This site on a putative glycosyltransferase from Chloroflexota posed a problem of mixed chemistry. Loops, strands and a helix put charged and polar groups right beside hydrophobic ones, and a binder had to cover that surface without stranding polar atoms away from water. The binder here was a 113-residue nanobody. Nothing was assayed, so all the structures and effects on binding below are computed predictions.

Target sequence, possibly one domain of the protein: MKLFKGKLALQQRVLPSYRVPFFDLLASHCENGMTLFAGQARSEEMIVSGSTQLAEHVEARNIHLLNGKFYLCYQTGFINWLEKSNPDALIVEANPRYLSTPFAAKWMHKRAKKVIGWGLGIPFSLKGRGVKGEGQKKFR

Starting nanobody: EVQLVESGGGVVQPGGSLRLSCVASRITVSDYSMAWYRQTPGNQRDWLATINSKGTLIYADSVKGRFTVSRDNAKNTVYLQMNSLRPEDTALYYCRDLFFGYWGQGTLVTVSS

Predicted complex (target, then binder):
């Protein structure tokens, strides 16, 4: 991965411990640092939260709405985080259930800054092949 | 602009101890993660330890049990206590804020008899 010469910001709904090595690897290639915006899962999701070594984790306040197929999430503090960190690029979790993300993308675009959506990159589409449990069914 | 100033480096014999300080200005050390790195000539900077804004301490395996990171919020200062020093700990030591990505100028530690 080439050295990124600006400040990178990355948003996720939550910060599961298994993704921490990837975020720290990404942060190690950001010359002006990397900040990560993520909040807490619902208790029934059984997600073990992690702590980053190199990426600066800023705690989002997650507002969880509804359940199952109708689940939605709004993250408060998103715009304040962008104003304070003033990043050169923003990577967002591209999930239409996240109601706050379009406002952050608009904030960046108004400033002619890049927004990169990554697919969930989440193996949940591997249901029936990966780790299966009653807890994974709750995320749907 | 954020400034970080390291101090406390010097020459010490193997088995000795040093405490490094990183005094910050225009940033509050308790609000952000602060990290220590070191660098030998011709090599990349190696991460050693992080104290995050929640106070969680995280160490590289190479220094666990010998190095301790801490902070004094009243002095806006981060410390690296280095014990049981070895010749391979000889390096230029840097502190870094992880939110804005600023580096200090470094302080030299030499471990030799």
């Amino acid at each position: 991965m080439k050295l990124f010469k600006g400040k990178l910001a990355l948003q996720q709904r939550v910060l599961p411990s298994y993704r921490v090595p990837f975020f720290d690897l990404l942060a190690s290639h950001c010359e002006n640092g990397m900040t990560l915006f993520a909040g807490q899962a619902r208790s029934e999701e059984m997600i073990v939260s992690g702590s980053t070594q190199l990426a600066e984790h800023v705690e989002a306040r997650n507002i969880h709405l509804l359940n199952g197929k109708f689940y939605l999430c709004y993250q408060t503090g998103f715009i304040n985080w962008l104003e304070k960190s003033n990043p050169d690029a923003l990577i967002v979790e591209a999930n239409p259930r996240y109601l706050s993300t379009p406002f952050a993308a608009k904030w960046m675009h108004k400033r002619a800054k890049k927004v990169i959506g990554w697919g969930l990159g989440i193996p949940f589409s591997l249901k029936g092949r990966g780790v299966k449990g009653e807890g994974q069914k709750k995320f749907r | 602009e954020v400034q970080l100033v390291e101090s406390g480096g010097g020459v010490v014999q193997p088995g000795g101890s040093l405490r490094l300080s990183c005094v910050a200005s225009r940033i509050t050390v308790s609000d952000y993660s602060m990290a220590w790195y070191r660098q030998t000539p011709g090599n990349q900077r190696d991460w050693l330890a992080t104290i995050n804004s929640k106070g969680t301490l995280i160490y590289a395996d190479s220094v666990k049990g010998r190095f301790t990171v801490s902070r004094d919020n009243a002095k806006n200062t981060v410390y690296l206590q280095m014990n049981s020093l070895r010749p391979e700990d000889t390096a230029l030591y840097y502190c870094r804020d992880l939110f804005f990505g600023y580096w200090g100028q470094g302080t030299l530690v030499t471990v030799s008899s």

Numbering is sequential along each chain, with no antibody scheme applied. Each step was compared with the reference, meaning the best design up to that point.

The first step combined Val29→Ile in the binder's CDR1 with Ile58→Asn in CDR2. Val29 had no steady contact, while Ile58 rested against target Gln53. With both replacements, predicted engagement was badly impaired. No reliable pose emerged, and although a polar amide in place of a packing side chain was the likelier cause, the pair could not be separated.

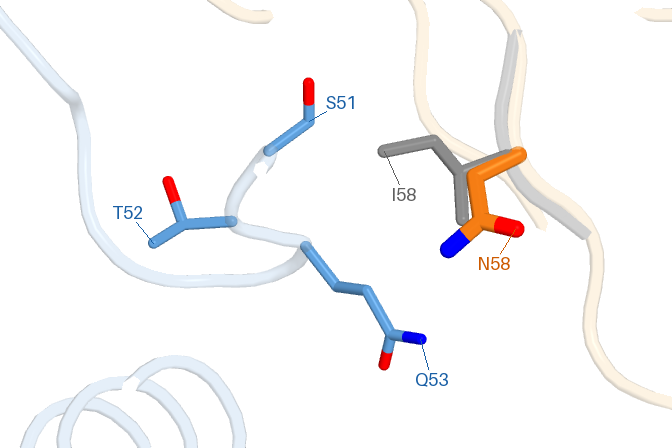
Ile58→Asn overlaid on the earlier pose near target Ser51, Thr52 and Gln53, with the old side chain gray, the new one orange and the target blue. Dashes in these pictures mark polar contacts in a single prediction; the text follows the consensus of the predictions, so the two can differ.

Ile58→Thr altered that same contact with target Gln53 on its own. Checked in silico, it looked like a major downgrade, with the binder's placement uncertain. Threonine keeps the β-branch but is smaller and more polar, which suggested that the position needed nonpolar surface.

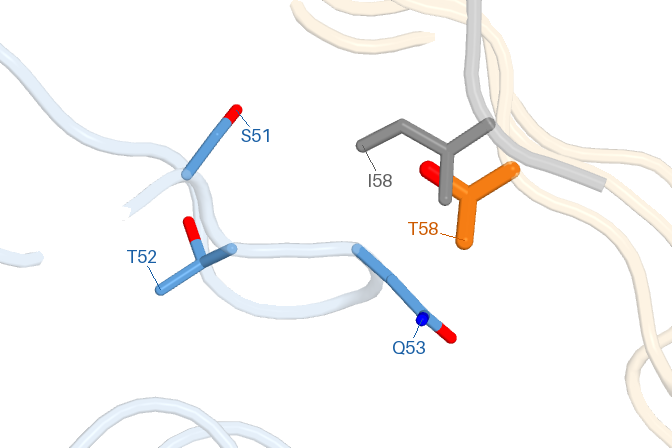
Ile58→Thr beside target Ser51, Thr52 and Gln53.

Next came Arg96→Leu in CDR3, where the arginine hydrogen-bonded to the backbone of target Glu31. Owing to this replacement, the modelled complex weakened sharply and had no dependable geometry. Leucine's side chain cannot donate a hydrogen bond, so the link to that loop was presumably lost.

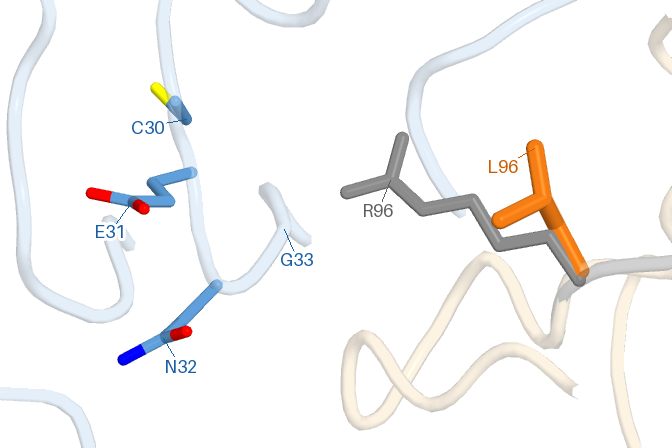
Arg96→Leu overlaid on the earlier pose near target Cys30 through Gly33.

Arg96→Ser was then paired with Phe99→His, also in CDR3. Besides the arginine's bond, this touched the binder's broadest contact: Phe99 lay against target Thr35, Glu56, Val58, Trp81, Lys84 and Ser85, and its backbone hydrogen-bonded to Lys7. Predicted affinity came out far behind the reference, without a credible pose. Serine's short reach or histidine's smaller, more polar ring could each have been responsible.

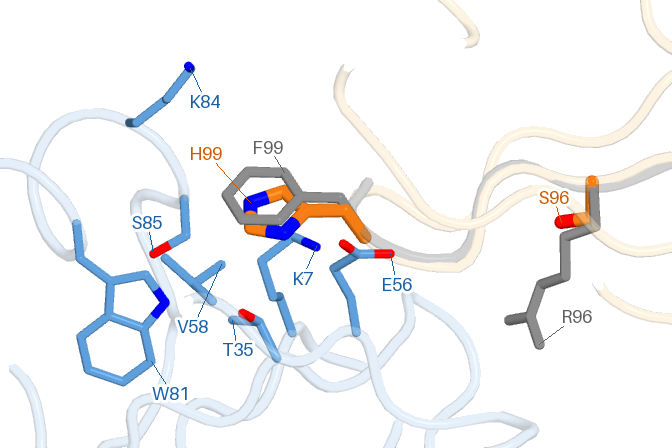
Phe99→His with Arg96→Ser, overlaid on the earlier pose near target Lys7, Thr35, Glu56, Val58, Trp81, Lys84 and Ser85.

Asp31→Arg reversed a CDR1 charge that only grazed target Glu56. With it, modelled engagement was essentially preserved. The arginine also just brushed Glu56, probably too peripherally for opposite charges to pay off, and the reference kept Asp31.

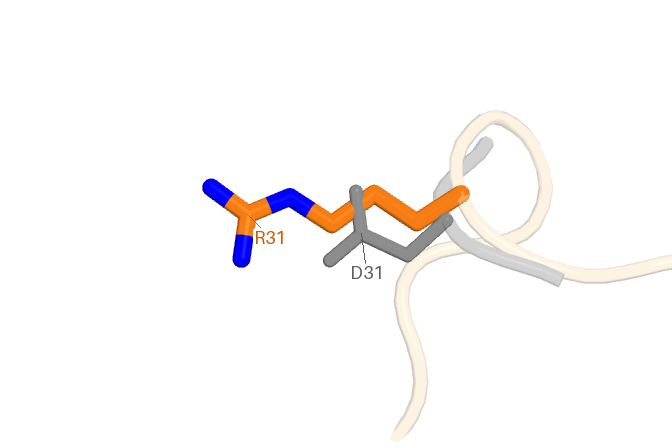
Asp31→Arg, with no target residue near enough to be drawn.

Thr56→Phe enlarged a CDR2 residue in marginal contact with target Ser51. In silico it looked like a severe downgrade, and the binder found no convincing placement. So faint a contact explained little, though the ring may have crowded the interface or disturbed the loop.

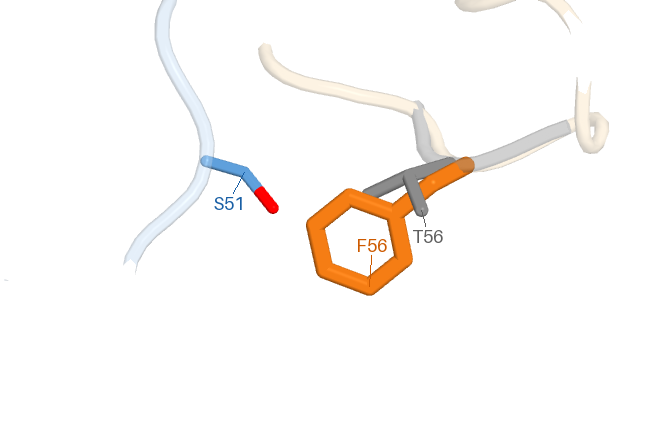
Thr56→Phe overlaid on the earlier pose beside target Ser51.

Leu98→Tyr replaced a CDR3 leucine that sat against target Leu54. The predicted complex weakened greatly as a result, leaving no trustworthy pose. Binder Tyr37 and Trp47 also leaned on Leu54, so a long, rigid phenol may not have fitted into that shared hydrophobic cluster.

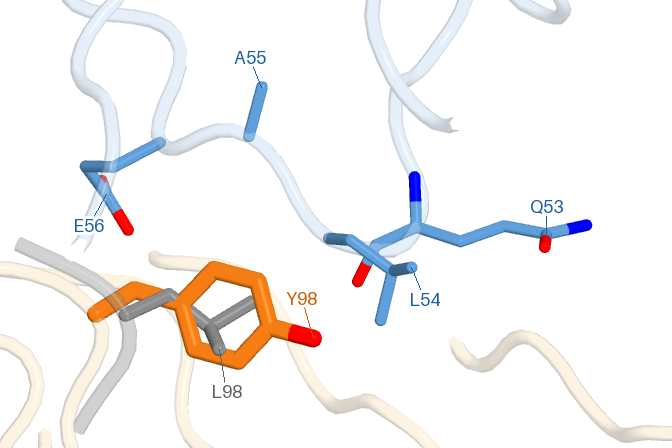
Leu98→Tyr overlaid on the earlier pose near target Gln53 through Glu56.

Tyr32→Arg changed the CDR1 residue that hydrogen-bonded to target Lys84. The variant's computed affinity fell far short of the reference, and its pose was unresolved. Putting a cation beside a lysine, while giving up an aromatic ring, was a plausible reason.

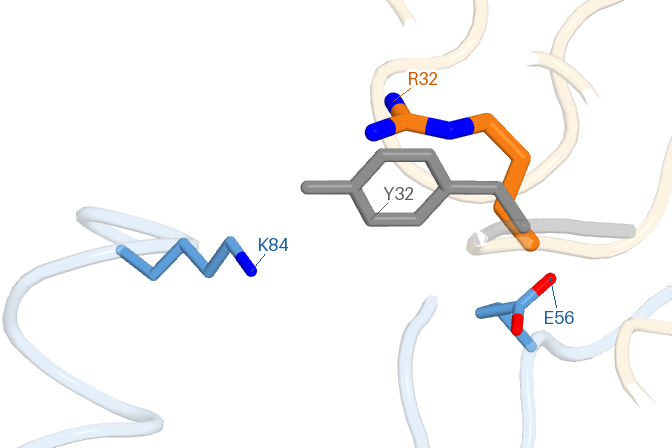
Tyr32→Arg overlaid on the earlier pose near target Glu56 and Lys84.

Arg96→Lys with Phe99→Trp revisited the bond to the target's Glu31 backbone and the broad patch around its Val58. On taking both, the binder was predicted to engage far more poorly, with no settled pose. Lysine keeps the charge but lacks arginine's reach and hydrogen-bonding geometry, and tryptophan adds bulk. This step alone could not say which mattered.

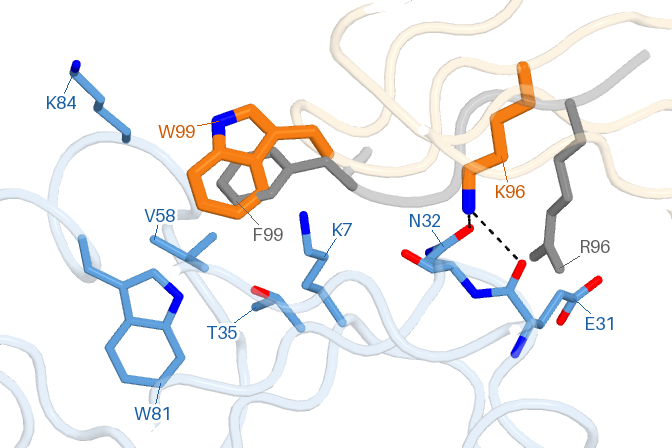
Phe99→Trp with Arg96→Lys near target Lys7, Glu31, Asn32, Thr35, Val58, Trp81 and Lys84.

Ser53→Leu enlarged a CDR2 serine at the fringe of target Glu56. The computational check showed a steep downgrade and no reliable placement. The contacts gave no clear reason, although a greasy branch beside a carboxylate could have been a poor match.

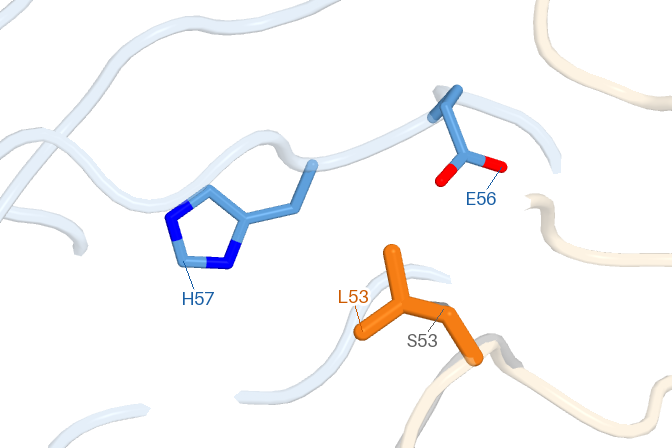
Ser53→Leu overlaid on the earlier pose near target Glu56 and His57.

Ser33→Tyr replaced a CDR1 serine that hydrogen-bonded to target Glu56 through both backbone and side chain. Owing to this replacement, the modelled complex strengthened, and the variant became the reference. Tyr33 kept the backbone bond and spread over target Ala55, Glu56 and His57, while binder Tyr32 gained packing on Glu56. The added surface apparently outweighed the loss of both the serine's side-chain bond and a salt bridge from binder Lys54 to target Glu59.

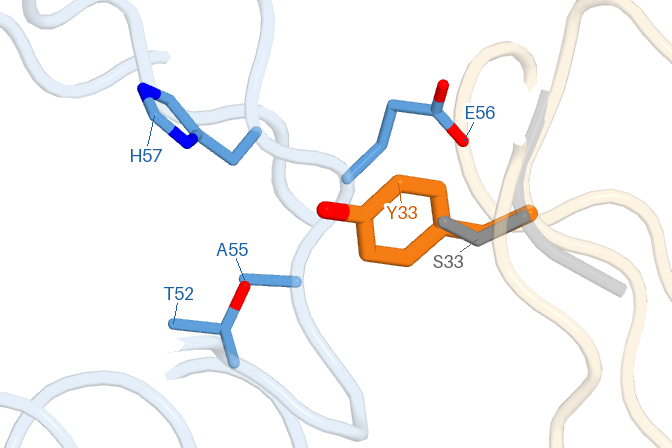
Ser33→Tyr beside target Thr52, Ala55, Glu56 and His57.

On that background, Tyr33→His and Leu98→Thr altered the new contact along target Ala55 to His57 and the existing one with Leu54. Predicted affinity came out far behind, with no believable pose. Both replacements reduced nonpolar surface, and either might have done the damage.

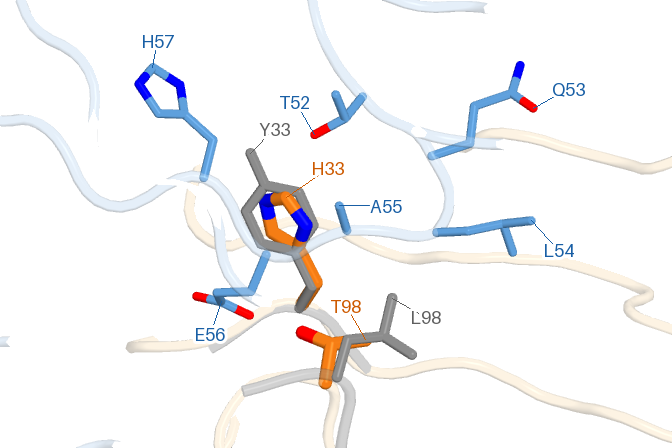
Tyr33→His with Leu98→Thr, overlaid on the earlier pose near target Thr52 through His57.

Tyr33→His was also combined with Leu98→Phe, changing the same two contacts. Engagement was again expected to be heavily impaired, and the pose remained uncertain. Phenylalanine kept position 98 hydrophobic, so shape may have mattered there, but the histidine common to both variants could equally have explained them.

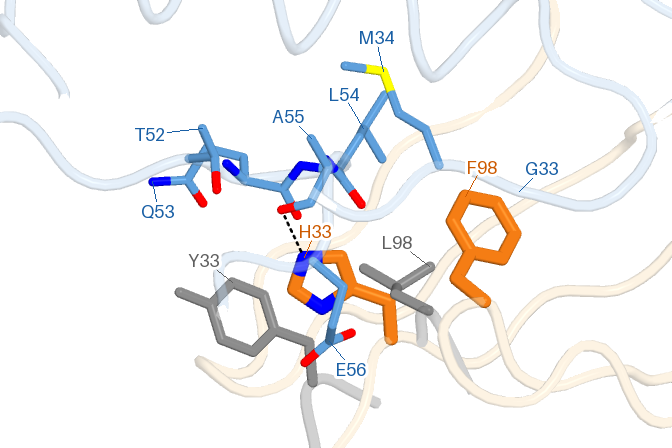
Tyr33→His with Leu98→Phe near target Gly33, Met34 and Thr52 through Glu56.

Phe99→Arg put a charge where the binder's ring covered target Val58, Trp81 and their neighbours. In silico this was a large downgrade that yielded no dependable pose. A flexible cation probably made a poor substitute on a partly hydrophobic patch flanked by target Lys7 and Lys84.

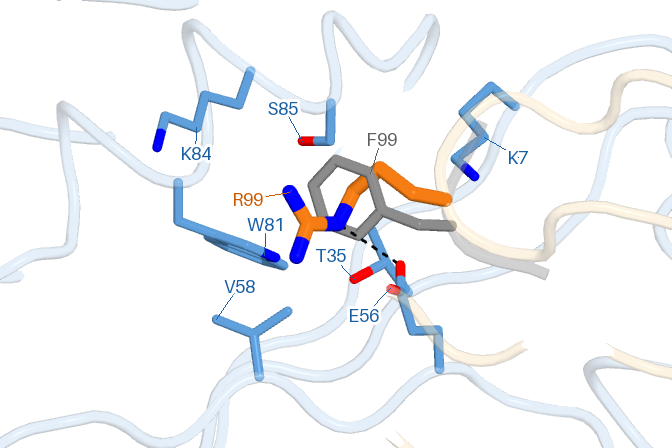
Phe99→Arg near target Lys7, Thr35, Glu56, Val58, Trp81, Lys84 and Ser85.

Phe99→Trp at that same patch was then paired with Gly101→Ala, at a CDR3 position that scarcely reached target Asn32. With the two together, the predicted complex strengthened, and both were carried into the reference. Trp99 made backbone hydrogen bonds to target Lys7 and Glu56 and kept the phenylalanine's packing partners except Trp81. Ala101 settled against Asn32, while binder Tyr32 lost its hold on Lys84.

The extra backbone bond and the methyl contact may both have helped, but neither replacement was tested alone. Since tryptophan was acceptable here, suspicion for the earlier Arg96→Lys, Phe99→Trp result shifted to the lysine, though the backgrounds differed.

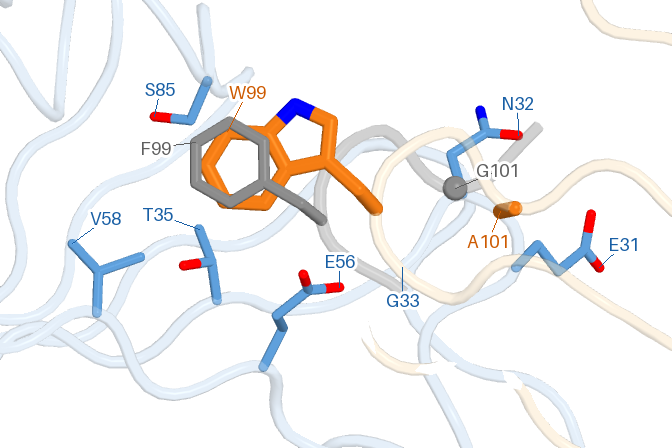
Phe99→Trp with Gly101→Ala near target Glu31, Asn32, Gly33, Thr35, Glu56, Val58 and Ser85.

Thr56→Arg returned to the CDR2 residue that skimmed target Ser51. Its computed affinity came out far behind the reference, with no clear placement. Two chemically different large residues had now fared badly there, hinting at limited room or a structural role for threonine that the contacts did not reveal.

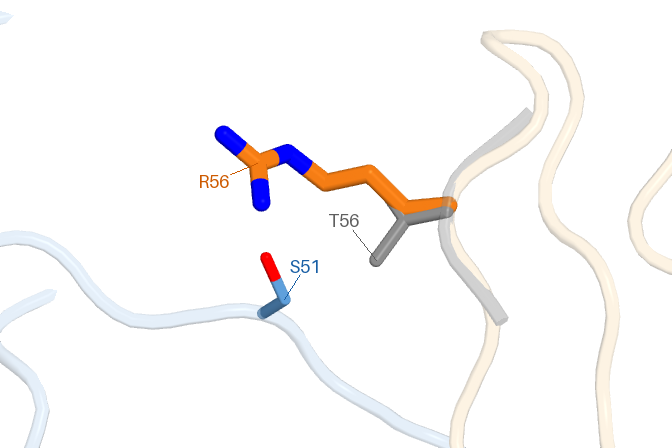
Thr56→Arg overlaid on the earlier pose beside target Ser51.

Ile58→Glu replaced an isoleucine that by then lay against target Ser51 as well as Gln53. With it, predicted engagement was severely impaired and no reliable pose formed. Burying a carboxylate without a countercharge was probably costly, in line with the other polar replacements at this position.

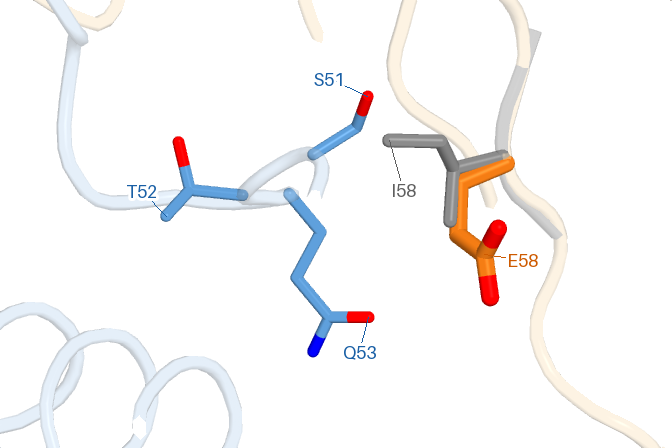
Ile58→Glu overlaid on the earlier pose near target Ser51, Thr52 and Gln53.

Ile58→Phe changed that same contact with target Ser51 and Gln53. Checked in silico, it looked like an upgrade and became the reference. Phe58 spanned target Ser51, Thr52 and Gln53, and binder Tyr33 also came to rest on Gln53. Although that loop is polar, its backbone and side-chain carbons seemingly offered a shelf for a broad nonpolar ring.

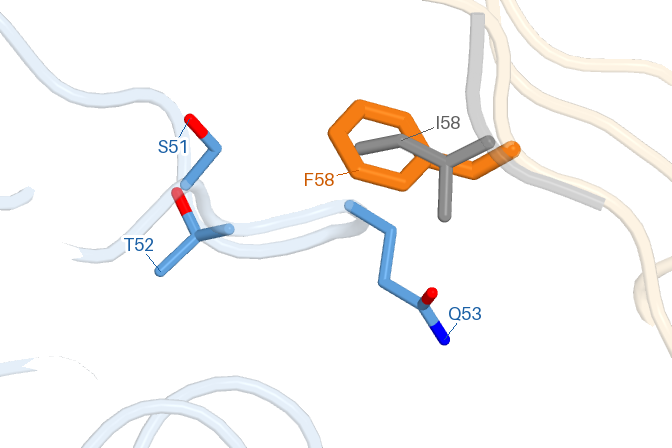
Ile58→Phe beside target Ser51, Thr52 and Gln53.

That variant was the best overall, carrying Ser33→Tyr, Ile58→Phe, Phe99→Trp and Gly101→Ala. It was predicted to be far better than the start, with a confidently modelled interface.

Final nanobody: EVQLVESGGGVVQPGGSLRLSCVASRITVSDYYMAWYRQTPGNQRDWLATINSKGTLFYADSVKGRFTVSRDNAKNTVYLQMNSLRPEDTALYYCRDLWFAYWGQGTLVTVSS

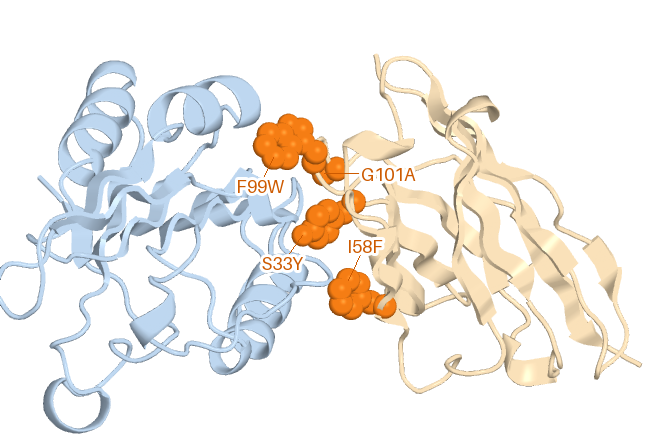
The final complex, with the target pale blue, the binder pale orange and the side chains that differ from the start as orange spheres.

Taken together, the predictions favored aromatic coverage anchored by hydrogen bonds to backbone atoms. Binder position 33 did best as tyrosine, lying on target Gln53 and Glu56 and bonding to the His57 backbone. Position 58 favored a large nonpolar side chain over target Ser51 to Gln53. Position 99 suited a large aromatic on the patch around target Thr35, Val58 and Lys84, with tryptophan favored in combination with Ala101 against Asn32.

The predictions also favored keeping binder Arg96 for the target's Glu31 backbone, Leu98 for Leu54, and Tyr32 beside Glu56. Binder Trp47 and Thr50 supported the contact with Gln53 but were never varied. The things to avoid were polar or charged residues at binder position 58, arginine at 32 or 99, leucine at 96, tyrosine at 98, and bulk at 53 or 56. A light contact did not make a position free to change, as only position 31 took a replacement with no clear predicted effect.